# Design review of a minibinder against a Ligilactobacillus DUF2187 domain-containing protein

Target sequence: MDLRPYWGKNVIVTDVDNIIYRGFVTAVTIPGDSDDNCYEIDLIRTKQYRDGYFTLTEYEIKSIELDPDKEDLCESK

Starting binder sequence: MREELISLIKKMIEIVENGEEEKLFEIYLEAYELKMKNPEDEDVRLVYHGARRVVYKYEKYKQQFLTFLKQVLEDLQ

Predicted starting complex, target first:
Amino acid sequence: MDLRPYWGKNVIVTDVDNIIYRGFVTAVTIPGDSDDNCYEIDLIRTKQYRDGYFTLTEYEIKSIELDPDKEDLCESK
Amino acid sequence: MREELISLIKKMIEIVENGEEEKLFEIYLEAYELKMKNPEDEDVRLVYHGARRVVYKYEKYKQQFLTFLKQVLEDLQ
């Protein structure tokens, strides 16, 4: 699962345990740099991990989508 | 149940901060037991979820879980 498109975006992630995380993707790790040899994301601003970041591997993600309740500032240029 | 969760979180913080990896499975089982008593409590579910990840890969998950535990402890007190 290529997670690079979500870098710098607000997302809604459903994990394989059906826990839902709403947050901002502050980092994307490619397989060559990952301890688990897979895509990973780091989320900030989740309600669950309010004061820090939370890492999800692509194997832990059931679904990911852009958060429609949050606007990514698309430059008007 | 609140007092049980606070006691468990304090124990988990100590174990994770001190790198006592041999004790991680014990505190994970305590978290599982608390989850079975309180299956719908969101804090309990997240504590159990985080403990499972730290048992799996301590170095990868210890920092984000420690930050989360301190956050939850502060909120409960």

All structures and changes in binding described here are computational predictions, and none has been checked by measurement.

1. The first variant carries V47A and H49Q, both in binder helix 3, and is predicted to bind better than the starting design. Binder H49 rests against target I19 and F54, whereas Q49 forms hydrogen bonds with target D15, D17 and Y21. An amide can both donate and accept hydrogen bonds, which plausibly suits this polar cluster. Nearby, binder R45 gains contacts with target I19 and the D17 backbone, and binder E42 bonds to target Q48, although binder Q71 loses its bond to the target D51 backbone. Position 47 has no lasting target contact in either form, so H49Q is the likelier contributor. This variant becomes the current lead.

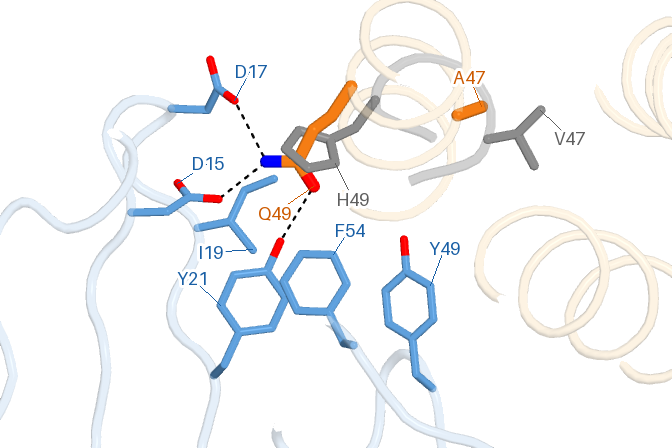
H49Q and V47A near target D15, D17, I19, Y21 and F54, with old side chains in gray, new ones in orange and target residues in blue. The close-ups each come from a single predicted structure, whose polar contacts are dashed; some don't hold up in repeat predictions, and the text doesn't count them.

2. With K60R and Q64N in helix 4, the binder is predicted to bind far worse than the current lead. In the lead, binder K60 forms salt bridges with target D36 and E40, while binder Q64 lies against target F54 and hydrogen-bonds to T55, including its backbone. The variant cannot be placed reliably on the target, so its contacts are unknown. Asparagine may be too short to reach T55, but the two mutations cannot be separated, and neither is kept.

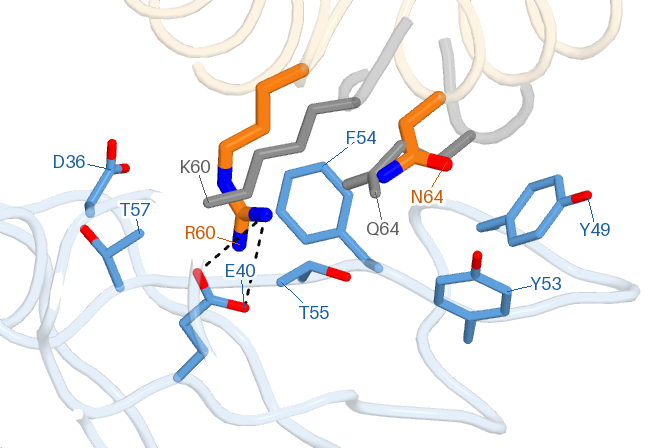
K60R and Q64N, shown with target D36, E40, F54 and T55.

3. L46A and Q49K, both in helix 3, have a strongly negative predicted effect. Binder L46 normally covers target I19, Y21 and Q48, next to the hydrogen bonds made by binder Q49. No dependable binding arrangement emerges for the variant. Alanine would remove much of that nonpolar cover, and lysine, despite having the opposite charge to target D15 and D17, cannot reproduce an amide's bonding pattern. Either could account for the result.

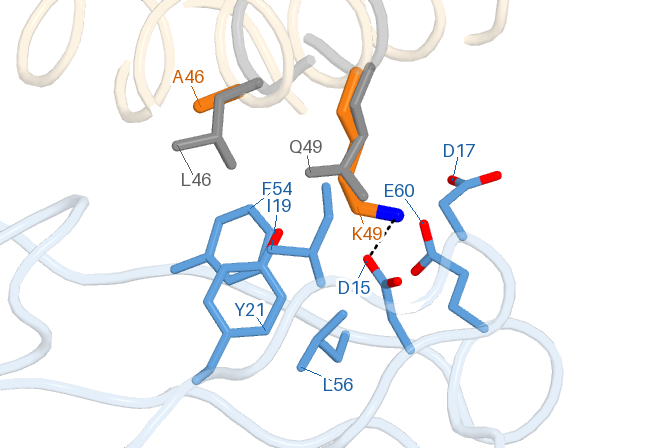
Q49K and L46A beside target D15, D17, I19 and Y21.

4. The variant pairing R45K with Q49I in helix 3 ranks far lower than the current lead. Binder K45 still touches target I19 but lacks the arginine's hydrogen bond to the D17 backbone. Binder I49 sits against target D17 and I19, and the bonds to D15, D17 and Y21 disappear. Covering an acidic group without offering it a polar partner is generally costly, which suggests that contact alone is not enough here.

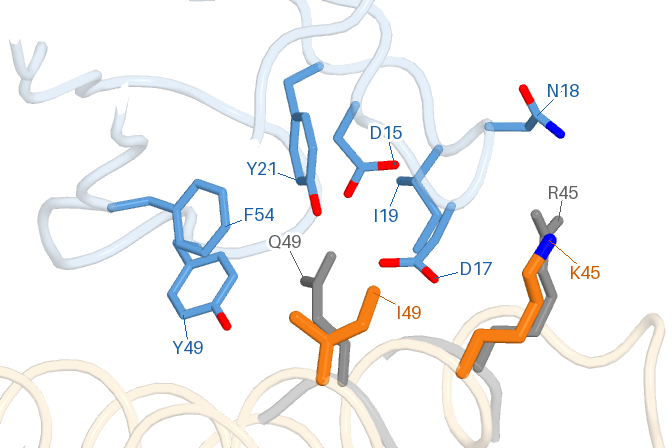
Q49I and R45K with target D15, D17, N18, I19 and Y21.

5. Y56F in helix 3 and D75Q in helix 4 are together predicted to destabilize the complex greatly. Phenylalanine lacks the hydroxyl through which binder Y56 bonds to target D36, and neighboring binder K57 also loses its bond to the target D35 backbone. Binder D75 forms a salt bridge with target R50, which the neutral Q75 only grazes. Polar contacts are thus lost at separate sites, and either loss may matter.

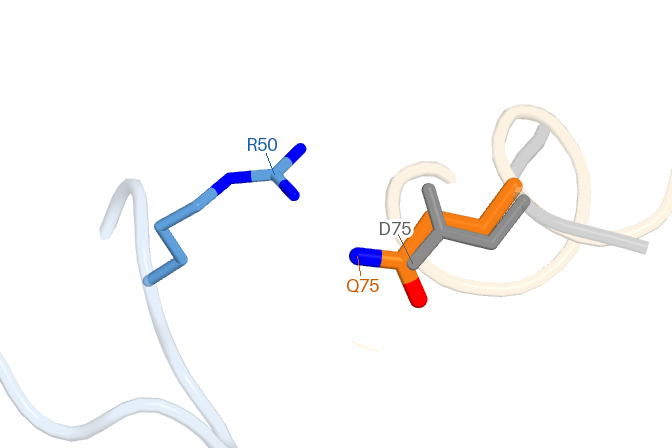
D75Q and target R50.

6. Introducing R53Q in helix 3 and K57S in the following loop gives a binder that is predicted to bind much worse. In the current lead, binder R53 lies along target F54, bonds to the T55 backbone and pairs with target E60. Binder K57 engages the target D35 backbone and the charge of D36. The variant's placement is uncertain, but removing positive charges that face these acidic residues is a plausible cause.

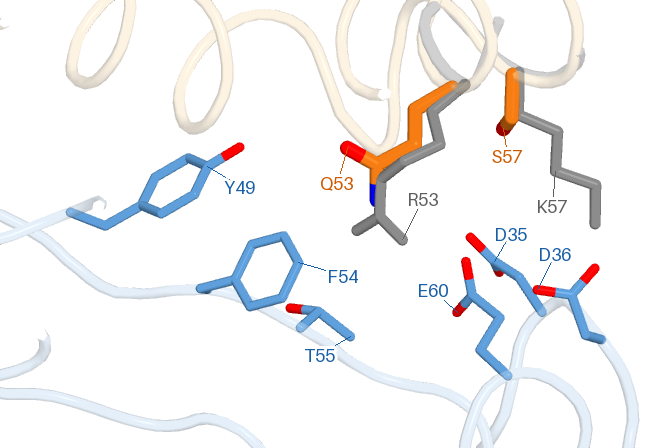
R53Q and K57S overlaid on the current lead's pose, with target D35, D36, F54, T55 and E60.

7. The helix 3 mutations E42T and R45K are predicted to be deleterious. Binder E42 has a salt bridge to target K47 and a hydrogen bond to Q48, and T42 keeps neither. As in variant 4, binder K45 stays against target I19 without bonding to the D17 backbone. Arginine's broad guanidinium group may reach that backbone more easily than lysine's amine, although this pair alone cannot show which loss counts.

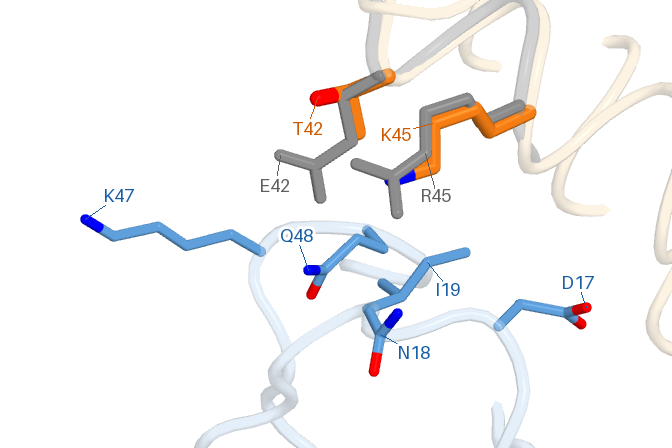
R45K and E42T among target D17, I19, K47 and Q48.

8. For K60Y with Q64D in helix 4, the predicted effect is large and negative. There is no trustworthy model of the bound variant, so any explanation rests on the lead's contacts. Tyrosine cannot replace the salt bridges from binder K60 to target D36 and E40. Aspartate is shorter than binder Q64, which reaches target F54 and T55, and it brings negative charge toward an already acidic surface.

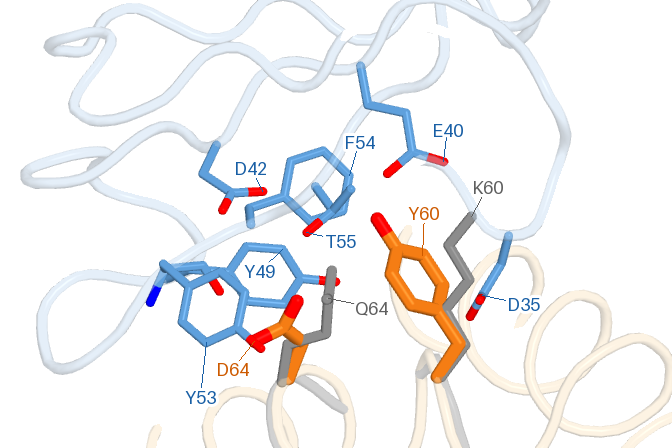
K60Y and Q64D superimposed on the current lead's pose, near target D35, E40, F54 and T55.

9. The variant combining E26A in helix 2 with E42D in helix 3 ranks higher than the current lead. Binder position 26 has no persistent target contact before or after, and the shorter D42 gives up the links to target K47 and Q48. The contacts do not explain the gain. They do suggest that those links are dispensable, making R45K the more likely problem in variant 7. Both mutations are carried into the new lead.

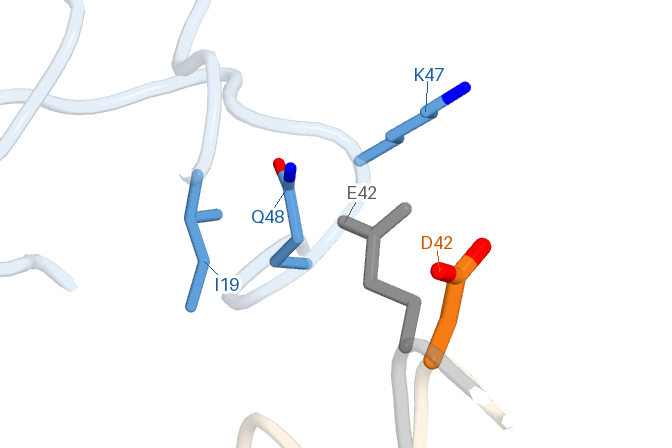
E42D with target I19, K47 and Q48.

10. R52Y and R53K, adjacent in helix 3, are predicted to be strongly deleterious. In the current lead, binder R52 pairs with target D17, and binder R53 spans target F54, T55 and E60. The variant finds no well-defined position on the target. Tyrosine removes the charge facing D17, while lysine keeps its charge but lacks arginine's flat end group, so both mutations could contribute.

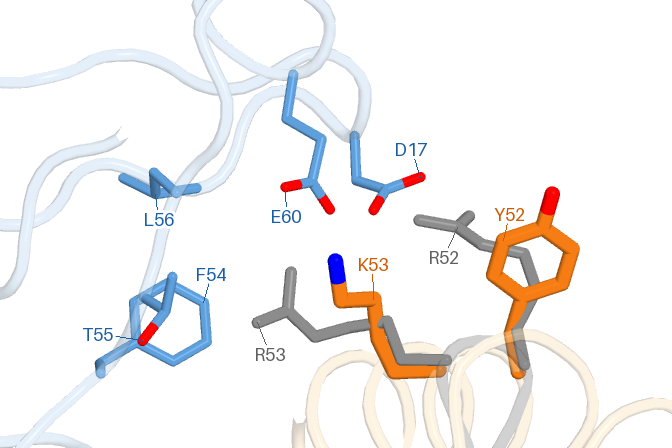
R53K and R52Y placed on the current lead's pose, alongside target D17, F54, T55 and E60.

11. D42E and Q49H restore two starting residues in helix 3, and the result is predicted to bind far worse. Binder E42 regains a hydrogen bond to target Q48. Binder H49 leans on target F54 and abandons the bonds to D15, D17 and Y21. Read alongside variants 1, 3 and 4, this supports a preference for glutamine at binder position 49, although that position is never changed alone.

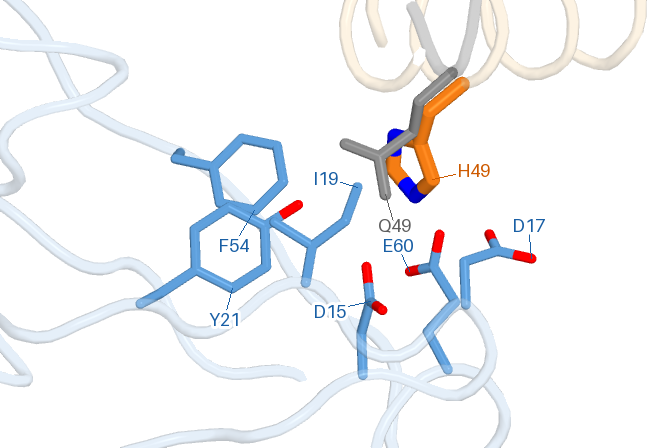
Q49H near target D15, D17, Y21 and F54.

12. A large destabilization of the complex is predicted for R45I with R53N, both in helix 3. The bound geometry is too uncertain to reveal new contacts. An isoleucine side chain cannot supply the hydrogen bond from binder R45 to the target D17 backbone. Asparagine is uncharged and probably too short to stretch across target F54, T55 and E60 as binder R53 does.

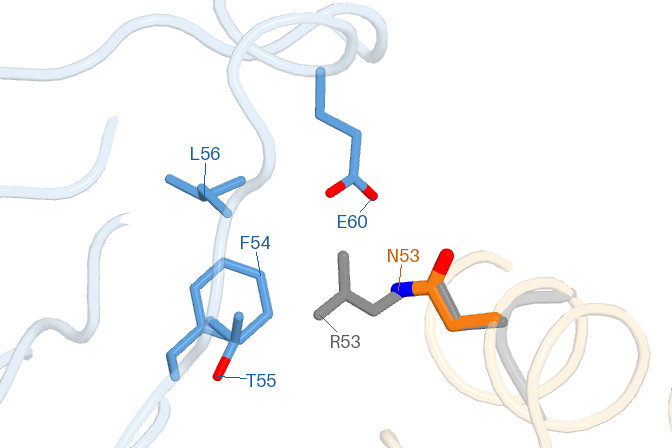
R53N overlaid on the current lead's pose, with target F54, T55, L56 and E60.

13. E14S in helix 1 and Y32E in helix 2 are together predicted to be beneficial. Neither binder position makes sustained contact with the target, with either the old or the new side chain, so the interface offers no explanation. An effect on the binder's own fold or surface is possible but unproven. This variant replaces the current lead.

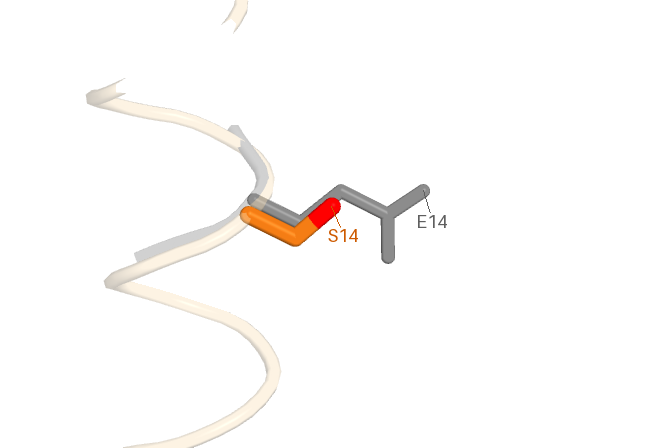
E14S on the binder, with no target residue near enough to show.

14. With L46T and R53K in helix 3, the design ranks far lower than the current lead. Binder T46 touches target Q48 and Y49 but no longer covers I19 and Y21. Binder K53 retains the links to the target T55 backbone and E60 while losing contact with F54. The unchanged binder Q49 also loses its bonds to target D15, D17 and Y21, and added packing of binder Y56 against target D36 apparently fails to compensate. Binder L46, R53 or both may therefore help hold Q49 in place.

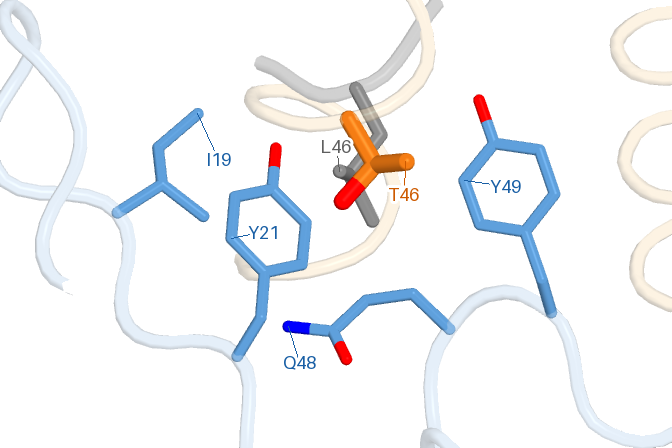
L46T beside target I19, Y21, Q48 and Y49.

15. The predicted effect of K60R and D75F, both in helix 4, is strongly negative. Binder R60 preserves the salt bridges to target D36 and E40, whereas F75 loses the pairing with target R50 and finds no stable substitute. Contacts from binder K57 to the target D35 backbone and from binder T67 to target D51 also vanish. The lost R50 bridge, shared with variant 5, is a reasonable suspect. However, K60R also appears in variant 2 and cannot be assumed harmless.

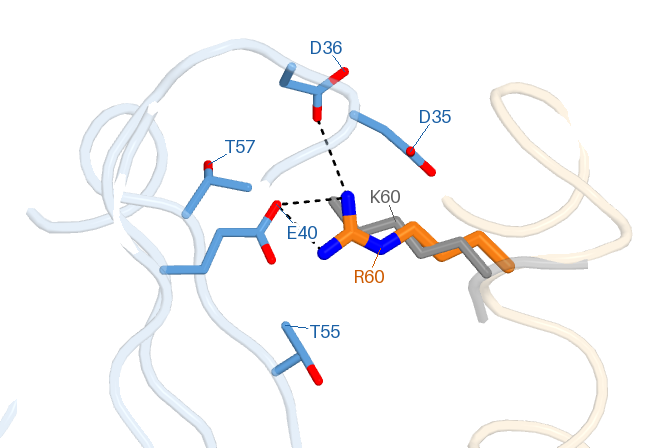
K60R with target D35, D36 and E40.

16. Y56E in helix 3 and K60G in helix 4 yield a variant predicted to bind much worse. In the current lead, binder Y56 and K60 both engage target D36, and K60 also reaches E40. No reliable complex is obtained for the variant. Glutamate would place a negative charge near D36 just as the lysine's positive charge is removed, and glycine may also loosen the helix.

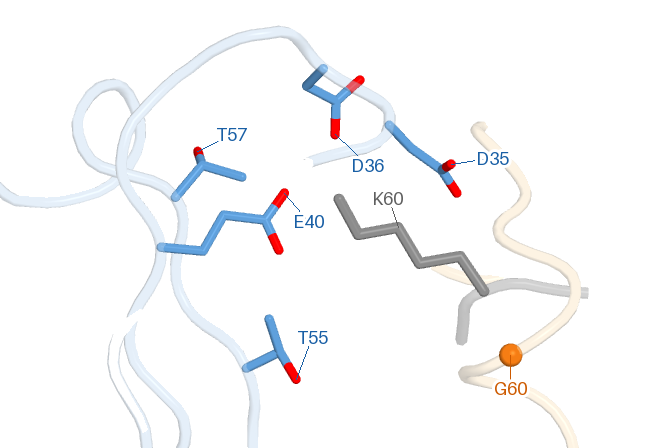
K60G superimposed on the current lead's pose, near target D35, D36 and E40.

The best design overall is variant 13, which carries E14S, E26A, Y32E, E42D, V47A and H49Q. It is predicted to bind far better than the starting design, and its interface is modelled with confidence.

Final binder sequence: MREELISLIKKMISIVENGEEEKLFAIYLEAEELKMKNPEDDDVRLAYQGARRVVYKYEKYKQQFLTFLKQVLEDLQ

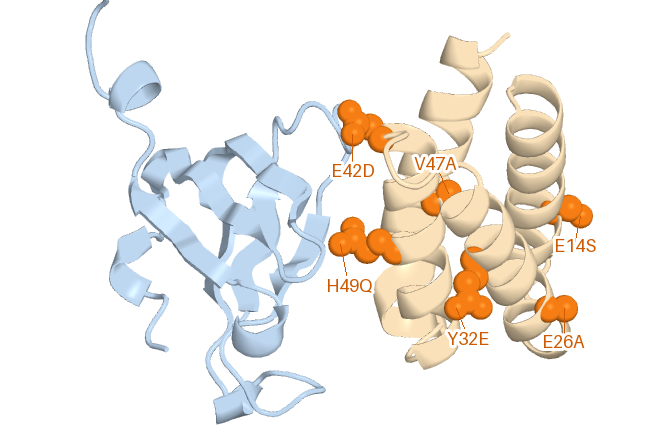
The final complex, with the target in pale blue, the binder in pale orange and side chains that differ from the start as orange spheres.

Against this target, the predictions favor a largely polar interface carried by binder helices 3 and 4 and the loop between them. Because mutations come in pairs, preferences at single positions remain inferences. The best supported is glutamine at binder position 49, bonding to target D15, D17 and Y21. Around it, the models favor a leucine at 46 to cover target I19 and Y21, an arginine at 45 to reach the target D17 and N18 backbone, and an arginine at 53 to span target F54, T55 and E60.

The favored charges complement the target: binder R52 faces target D17, binder K57 and K60 face the acidic patch around target D36, and binder D75 faces target R50. Binder Y56 offers a hydroxyl to target D36, and binder Q64 a long amide to target T55. Binder T67, F68 and Q71 meet the target loop from Q48 to D51, but alternatives there are untested.

The predictions argue against histidine, lysine or isoleucine at binder position 49, shorter side chains at 46 or 64, and removing the charges at 52, 53, 57, 60 or 75. Even exchanges between lysine and arginine at 45, 53 and 60 occur only in lower-ranking variants. The room for change appears to lie at binder positions 14, 26, 32, 42 and 47, outside the final interface.